Designing a minibinder against hemerythrin

The target is hemerythrin from Gammaproteobacteria.

Target sequence: MSLLTWSDDRLLGIDSLDDQHKTLVDCINKLVTECRKTETDGPGPSGEKLKKLARLFDDLYTTTKAHFSHEEAMMRDMAYPGYTAHAREHVMLIAELKTSFAKALTQQQCSLTPELLQALKSWLIAHVSHSDRDFAKFFHEKHHTTPLPESESPR

Starting binder sequence: SPREEFKRRVMAVLEALARRMMKLIQASYKSNKEEADRNYEGGKRERARADADELLVDNKKIARMRLPWMKEEVRKDLA

This is the structural model for those sequences.
């Protein structure tokens, strides 16, 4: 029936943002799953696994940047008072993603551990659940809409 | 259990990320003050320095508020 991908209480009621958040969580989950896979050739990541992880991380990084740019454009268009603080959170998260990816690209060591990826997932979800929620409240107040998509609550 | 140990290691990574972020915030503040002193004079310098002070306060507040939220998401996800 309906899919509860990362909890209904994290939906903002803004379709484009909700869709992008689901995509981001899926990108991270793919990375976490790939990091946890047991290598058939023995201990440590193979060259093929490192290439796959780098591709998946590049997808995450690119998708995150595009998503943050879209959010920021919406906030600017609506003159959201919290825009500056929100954009600073985006800068902080992007900087950490870039640092983690740069260390992985040193290639003699895989710095993309499942623990790091799970921590970054938790950082993104915390951002959505709090900072994006604050923007969603402003968005719905300006548009006189509910924070949840097509809730059965409204008449 | 392996899941509890993994969760514990994730919490340690969150703490390390928080410490790194605080260091970056302090370094950015110092850089902003130096840039203000280098690029401006008089009232414009004082405005730029005040802006750096405000940014430091705001960034520290954001960083401190987020760590408990990130830990809660780990608990939910790895329950």
């Amino acid at each position: 029936m309906s899919l509860l991908t990362w909890s209904d209480d994290r939906l903002l009621g803004i379709d484009s943002l909700d869709d992008q958040h689901k995509t981001l969580v899926d990108c991270i989950n793919k990375l976490v799953t790939e990091c946890r896979k047991t290598e058939t050739d023995g201990p440590g990541p193979s060259g093929e696994k490192l290439k796959k992880l780098a591709r998946l991380f590049d997808d995450l990084y690119t998708t995150t940047k595009a998503h943050f740019s879209h959010e920021e454009a919406m906030m600017r268009d609506m003159a959201y008072p919290g825009y500056t603080a929100h954009a600073r959170e985006h800068v902080m998260l992007i900087a950490e993603l870039k640092t983690s990816f740069a260390k992985a690209l040193t290639q003699q060591q895989c710095s993309l551990t499942p623990e790091l990826l799970q921590a970054l997932k938790s950082w993104l979800i915390a951002h959505v659940s709090h900072s994006d929620r604050d923007f969603a409240k402003f968005f719905h107040e300006k548009h006189h809409t509910t924070p949840l998509p097509e809730s059965e609550s409204p008449r | 259990s392996p899941r509890e140990e993994f969760k514990r290691r994730v919490m340690a990574v969150l703490e390390a990320l928080a410490r790194r972020m605080m260091k970056l915030i302090q370094a950015s503040y110092k850089s902003n003050k130096e840039e203000a002193d280098r690029n401006y004079e008089g009232g414009k310098r004082e405005r730029a320095r005040a802006d750096a002070d405000e940014l430091l306060v705001d960034n520290k507040k954001i960083a401190r508020m987020r760590l408990p939220w990130m830990k809660e998401e780990v608990r939910k996800d790895l329950a």

All structures and changes in binding described here come from computation, and none has been measured.

Step 1. I25P is predicted to impair binding. Ile25, in the binder's first helix, only grazes target Met92, and proline does the same, while binder Asn59 picks up a contact with target Arg88. These contacts do not explain the loss. Proline lacks the backbone NH that a helix uses for hydrogen bonding, so local distortion is a possible cause. The starting design remains the template.

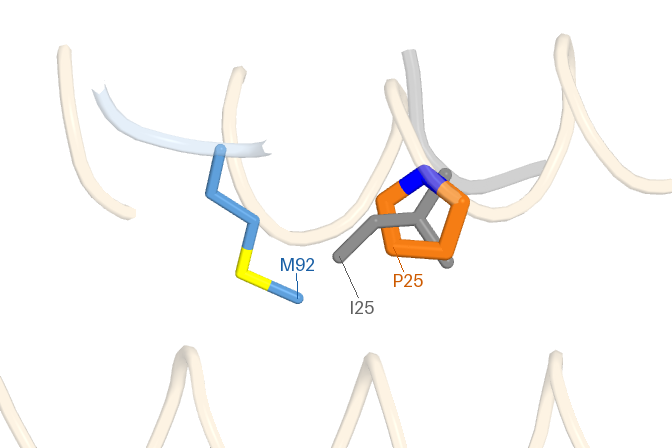
I25P beside target Met92, with the old binder laid onto the new pose, the old side chain in gray, the new one in orange and the target in blue. The close-ups each come from a single predicted structure, whose polar contacts are dashed; only those that persist from model to model count as bonds in the text.

Step 2. L78T leaves predicted affinity about the same. Leu78, at the end of the binder's second helix, rests against target Gln118, whereas the smaller, more polar threonine makes no lasting contact. That particular contact therefore appears dispensable here. The mutation is not kept.

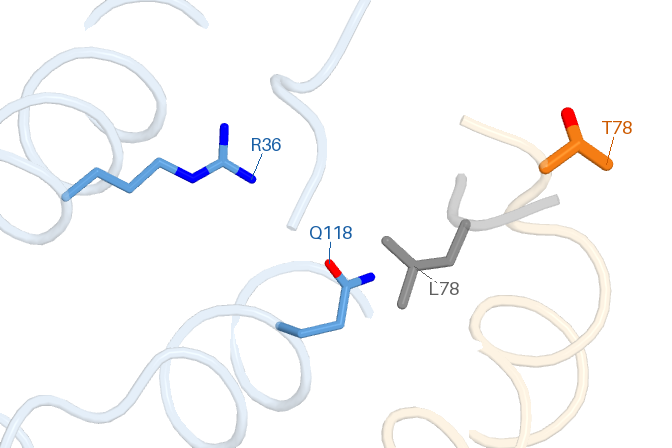
L78T, shown with target Arg36 and Gln118.

Step 3. K7L is predicted to improve binding. Neither lysine nor leucine at this first-helix position holds a contact with the target, but the interface adjusts elsewhere. Binder Met21, Arg66 and Val74 gain packing against target Glu96, Leu93 and Gln118, respectively. Meanwhile binder Val10 and Val13 leave target Ala119, and binder Leu17 leaves target Glu96. The benefit is presumably indirect, perhaps through the way the helices settle together. K7L enters the template.

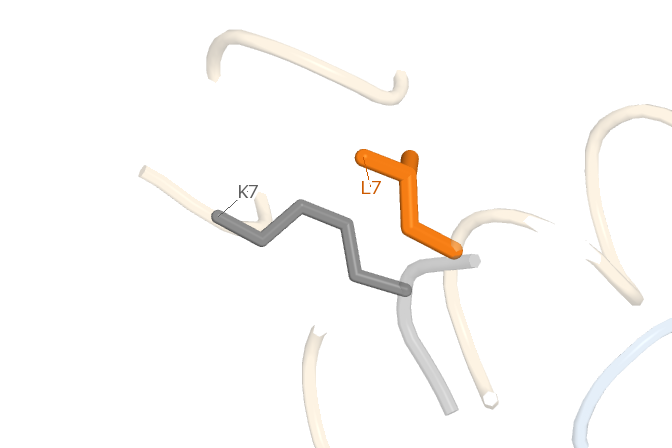
K7L, with no target residue near enough to be drawn.

Step 4. L55A with N59Y outperforms the template in silico. Both lie in the binder's second helix. Leu55 packs against target Arg88, which alanine scarcely reaches. Asn59 contacts target Met92, while tyrosine spreads across target Arg88, Val91 and Met92. An aromatic ring suits this patch, since it can cover both hydrophobic side chains and the flat face of an arginine. That wider coverage is a plausible source of the gain, although neither mutation is tested alone. Both are carried forward.

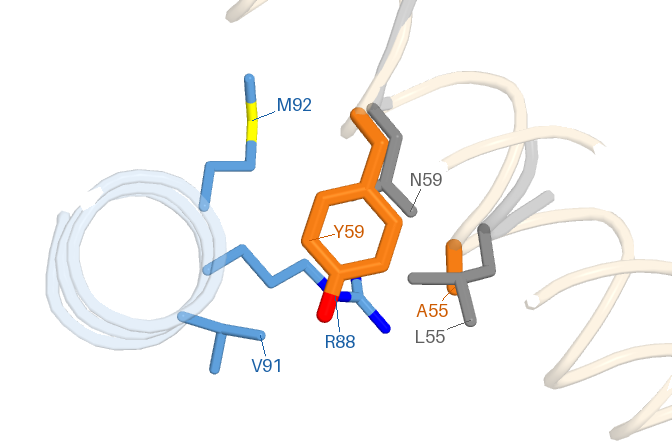
N59Y and L55A, shown with target Arg88, Val91 and Met92.

Step 5. R9V with R20Q gives a large predicted loss. In the template's first helix, Arg9 lies against target Glu115 and forms a salt bridge with it, and Arg20 hydrogen-bonds to target Ser100 while sitting near the like charge of target Lys103. Valine cannot make the salt bridge, and glutamine removes the possible repulsion but has a shorter reach. The variant has no reliably modelled pose, so its contacts are unknown and the loss cannot be assigned to either mutation. The template stands.

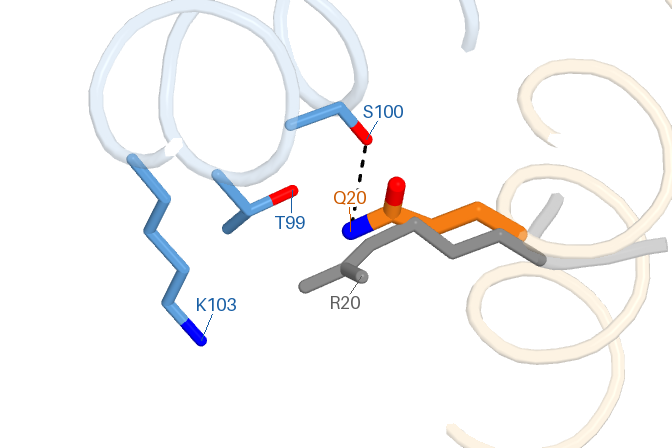
R20Q, shown with target Thr99, Ser100 and Lys103.

Step 6. With M21D and A63L, predicted affinity is lower. Binder Met21 packs against target Met92 and Glu96. Aspartate retains the Met92 contact but brings a negative charge close to Glu96, a likely penalty. On the second helix, leucine at position 63 does reach target Met92 more fully than alanine. Binder Arg66, however, loses its packing and salt bridge with target Glu89 and gains contact with target Trp123, while binder Arg20 trades target Ser100 for a salt bridge with Glu96. Any benefit from the leucine seems to be outweighed, and neither mutation is kept.

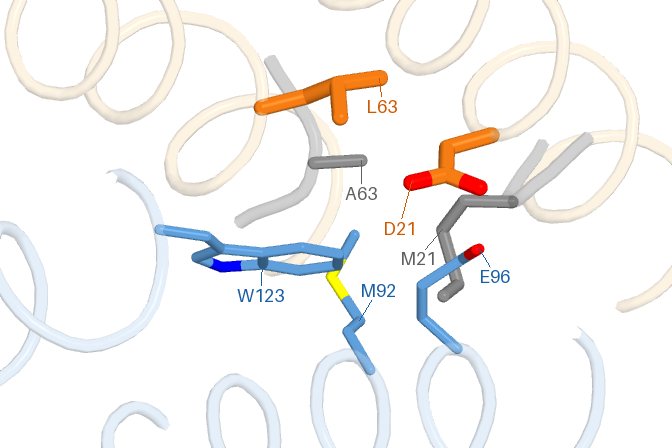
M21D and A63L, shown with target Met92, Glu96 and Trp123.

Step 7. D58S with K76L underperforms badly in silico. In the binder's second helix, Asp58 packs against target Arg88 and pairs with its charge, whereas Lys76 has no persistent target contact. Serine cannot form that salt bridge, and leucine replaces a charged side chain with a hydrophobic one. No dependable pose emerges, so this step cannot show which change matters. The template is unchanged.

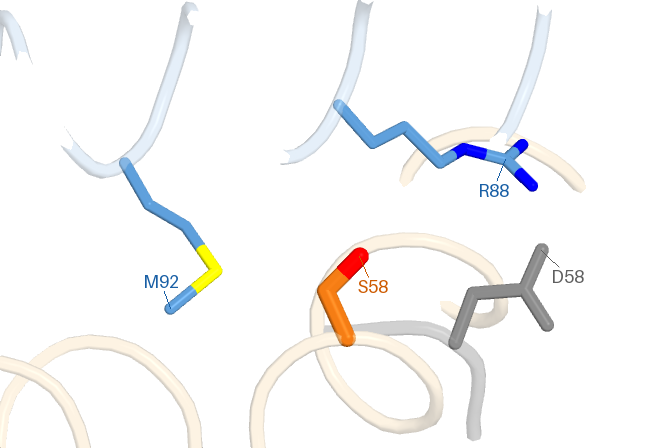
D58S beside target Arg88 and Met92, with the variant laid onto the earlier design's pose.

Step 8. For V10M with R66F, the predicted effect is strongly negative. Binder Val10 contacts target Glu115 and Gln118, and methionine extends this to Ala119. Binder Arg66, in the second helix, packs against target Glu89 and Leu93, forms a salt bridge with Glu89 and hydrogen-bonds to the backbone of target Trp123. Phenylalanine lies against target Glu89, Trp123, Ala126 and His127 but can supply neither polar interaction. Other contacts shift too, with binder Phe6 leaving target Pro114 and binder Val74 leaving target Gln118. Added hydrophobic contact probably fails to replace the arginine's bonds, though V10M may share responsibility. Both mutations are dropped.

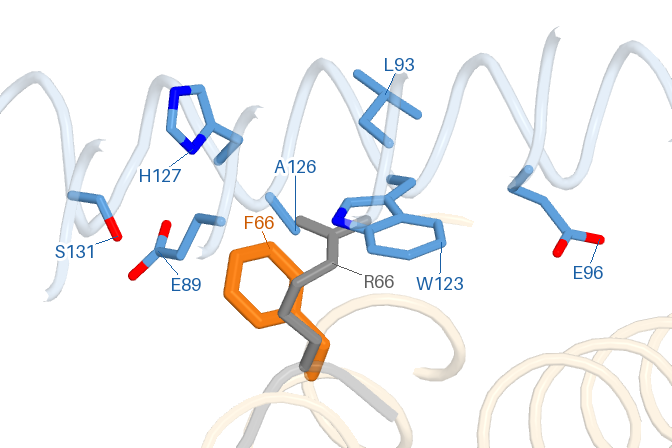
R66F, shown with target Glu89, Leu93, Glu96, Trp123, Ala126, His127 and Ser131.

Step 9. R38A with D58S has essentially no predicted effect. Binder position 38, in the first helix, makes no regular target contact with either side chain. Ser58 still packs against target Arg88 and offers a hydrogen bond in place of the salt bridge. A neutral polar residue can evidently serve here, at least alongside R38A. This suggests that the loss in step 7 involves K76L or that specific pairing. Neither mutation is adopted.

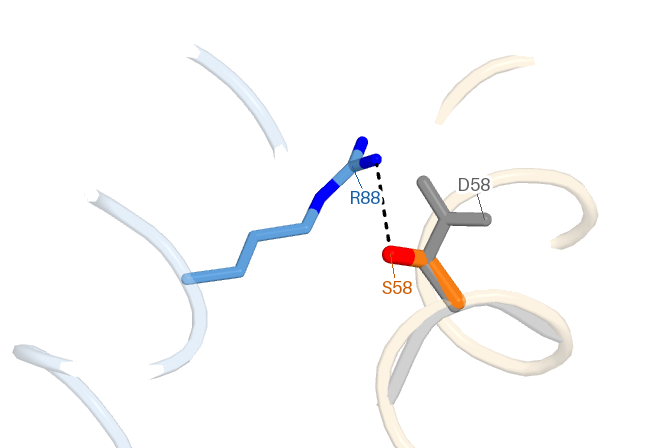
D58S, shown with target Arg88.

Step 10. Together, F6N, I25A, Y59F and D77E are predicted to impair binding severely. Binder Phe6 covers target Pro114 and Glu115, whereas asparagine only brushes target Arg36 and Glu115. Binder Ala25 gives up isoleucine's marginal contact with target Met92. Binder Phe59 retains target Arg88 and Met92 but misses Val91. Binder Glu77 keeps the salt bridge to target Lys121 without aspartate's hydrogen bond to target Gln118. Each mutation surrenders something, so the damage may be cumulative, but their shares cannot be separated. The template is retained.

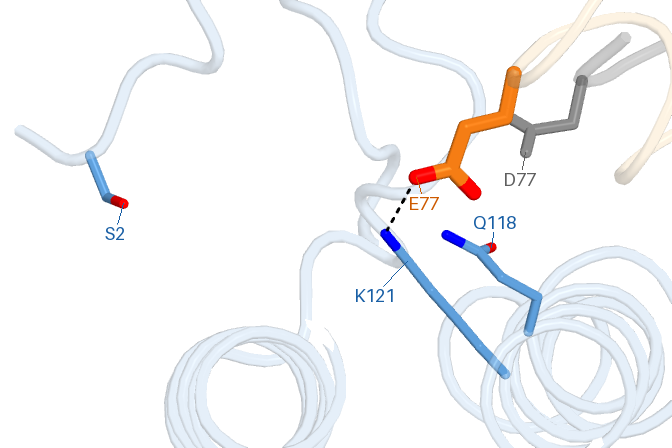
D77E, shown with target Ser2, Gln118 and Lys121.

Step 11. A12P performs about as well as the template in silico. Neither residue at this position in the binder's first helix makes a stable target contact. Binder Phe6 gains target Met1 and Gln118, while binder Glu73 loses its salt bridge to target Arg10, and these shifts may offset each other. Compared with step 1, the result suggests that the cost of a helical proline depends on its location. The mutation is not taken up at this step.

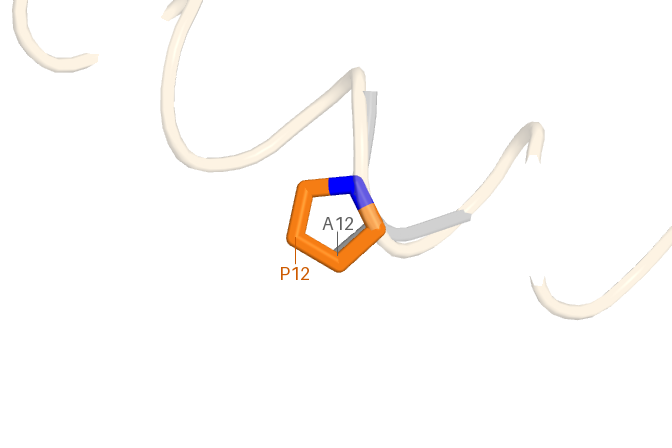
A12P, with no target residue within drawing range.

Step 12. F6M, R20G, D58N and V74I bring a large predicted loss. In the template, binder Phe6 packs against target Pro114 and Glu115, Arg20 bonds to target Ser100, Asp58 pairs with target Arg88, and Val74 contacts target Gln118. The mutations remove an aromatic ring and both charges, enlarge the valine and put a flexible glycine into the first helix. Any of these could contribute, and the modelled pose is too uncertain to distinguish them. None is kept.

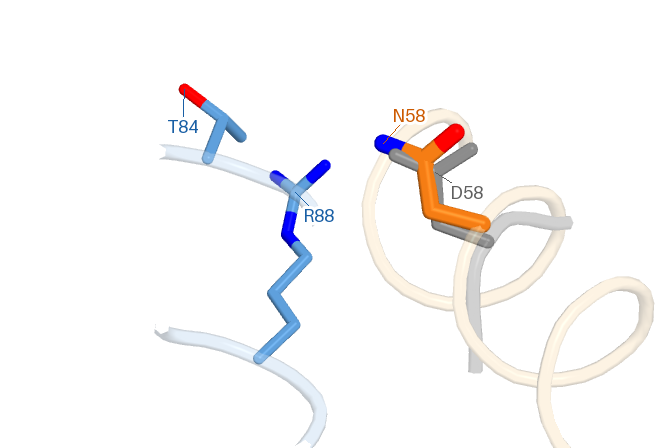
D58N beside target Thr84 and Arg88, with the variant laid onto the earlier design's pose.

Step 13. Predicted affinity is lower with R9A, R20M, Y59N and E73Q. Binder Ala9 still touches target Glu115 but has no salt bridge. Binder Met20 exchanges the hydrogen bond to target Ser100 for packing against target Glu96, Thr99 and Ser100. Binder Asn59 hardly reaches target Arg88 and Met92, which tyrosine covers. Binder Gln73 replaces the salt bridge to target Arg10 with a hydrogen bond and loses its packing against target Ser122, Ile125 and Ala126. The pose also moves, and binder Asp58 and Ile62 lose packing against target Arg88. A loosened second helix is a reasonable explanation, though no single mutation is isolated. The template stays.

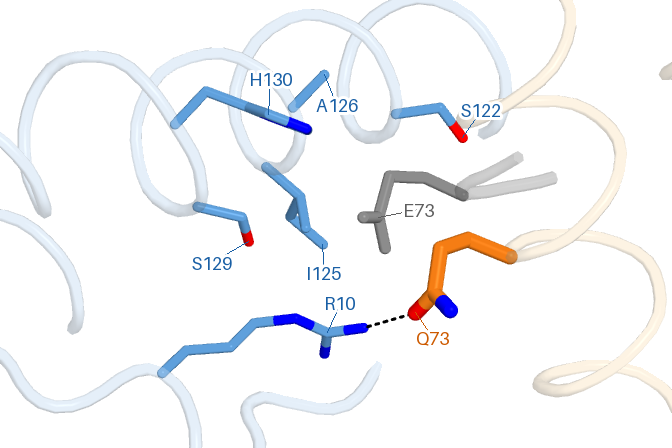
E73Q, shown with target Arg10, Ser122, Ile125, Ala126, Ser129 and His130.

Step 14. M70R is predicted to impair binding sharply. Met70, in the binder's second helix, lies against target Ser122 and Trp123. Arginine introduces a charge that needs well-placed polar partners, and it may be unable to reach them in this template. With no trustworthy pose for the variant, that remains conjecture. The mutation is set aside.

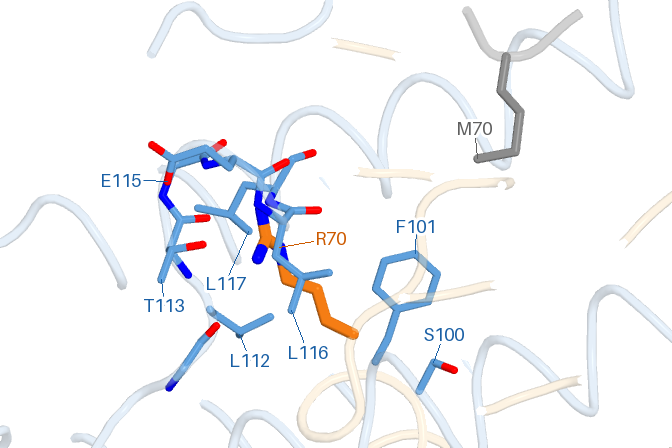
M70R near target Ser100, Phe101 and the stretch from Ser111 to Leu117, with the variant laid onto the earlier design's pose.

Step 15. A12P, K33L, P68V and M70R together give a predicted gain. Binder positions 12, 33 and 68 have no sustained target contact before or after. Arg70 preserves methionine's packing against target Ser122 and Trp123, and adds a salt bridge to target Glu96 and hydrogen bonds to target Ser122 and the backbone of target Ala119. Binder Phe6 gains target Met1 and Gln118, binder Ile62 gains target Ala85, and binder Glu73 leaves target Ser122.

Since M70R alone causes a large predicted loss and A12P alone is neutral, the arginine appears to depend on its companions. Removing the nearby Pro68 may let the second helix position it better, but neither P68V nor K33L is tested separately. All four mutations enter the template.

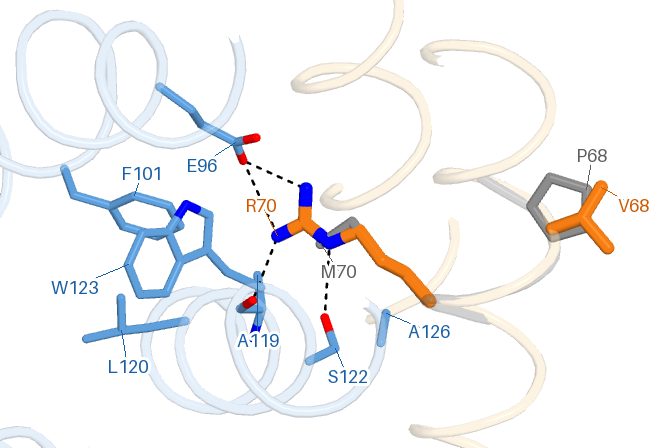
M70R and P68V, shown with target Glu96, Phe101, Ala119, Leu120, Ser122, Trp123 and Ala126.

Step 16. The combination of F6Y, R9L, L17V and L78S greatly underperforms the new template in silico. Binder Phe6 packs against target Met1, Pro114, Glu115 and Gln118, and binder Arg9 forms the salt bridge to Glu115. Binder Leu17 only skims target Glu96, Ser100, Phe101 and Ala119, as binder Leu78 does target Gln118. Adding a hydroxyl to the ring, removing the charge or shortening the leucines could each disturb the fit, but there is no credible pose to examine. None is carried forward.

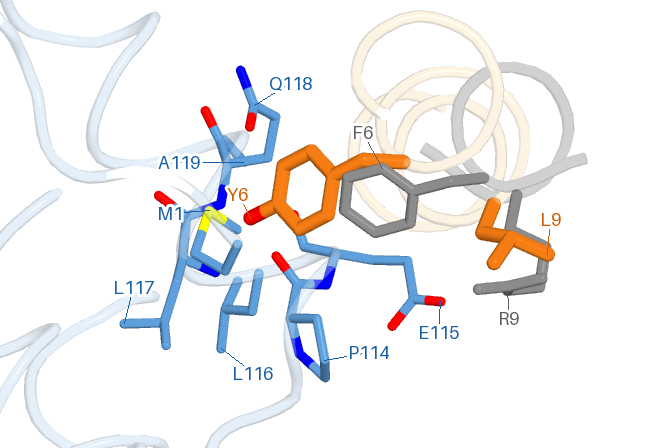
F6Y and R9L beside target Met1 and the stretch from Pro114 to Ala119, with the variant laid onto the earlier design's pose.

Step 17. For L78V, the predicted effect is strongly negative. Binder Leu78 has only slight contact with target Gln118, and the valine variant cannot be placed with confidence. The contacts do not explain so large a loss, especially as the similarly shaped threonine is tolerated in step 2. The position's sensitivity may depend on the rest of the sequence. The template keeps its leucine.

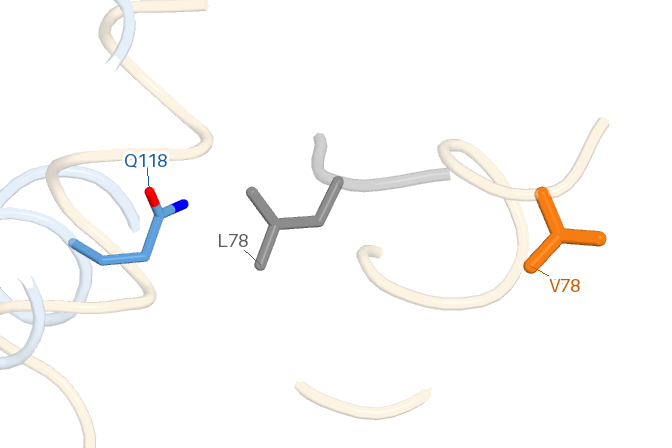
L78V beside target Gln118, with the variant laid onto the earlier design's pose.

The best design is the template from step 15, which carries K7L, A12P, K33L, L55A, N59Y, P68V and M70R. It far outperforms the starting design in silico, and its interface is modelled with confidence.

Final binder sequence: SPREEFLRRVMPVLEALARRMMKLIQASYKSNLEEADRNYEGGKRERARADADEALVDYKKIARMRLVWRKEEVRKDLA

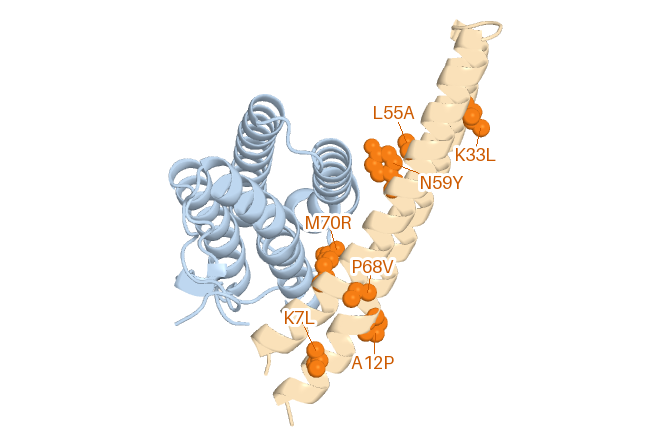
The whole final complex, with the target in pale blue, the binder in pale orange and the side chains that differ from the start as orange spheres.

The predictions favor a binder that combines hydrophobic cover with well-placed charges. On its first helix, that means aromatic Phe6 over target Pro114 and Glu115, Arg9 paired with Glu115, and aliphatic Val10, Val13 and Leu14 along the target stretch from Glu115 to Ala119. Binder Arg20 donates a hydrogen bond near target Thr99 and Ser100, and uncharged Met21 lies over target Met92 and Glu96. Every variant replacing Phe6, Arg9 or Arg20 is predicted to bind less well, though always with other mutations present.

On the second helix, the predictions favor Tyr59 and Ile62 over the target's Arg88, Glu89 and Met92 patch, with aspartate or possibly serine at binder position 58 facing Arg88. Binder Arg66 and Arg70 pair with target Glu89 and Glu96 and also bond to the target backbone, although Arg70 is favored only with its step 15 companions. Binder Trp69 and Glu73 meet target His130, Val74 packs against target Gln118, and Asp77 engages both Gln118 and target Lys121.

The predictions argue against proline at binder position 25 and valine at 78 and, less directly, against an acidic residue at 21, leucine at 76 or an aromatic replacement for Arg66. Positions away from the interface also deserve attention, as K7L gives a predicted gain without any steady contact of its own.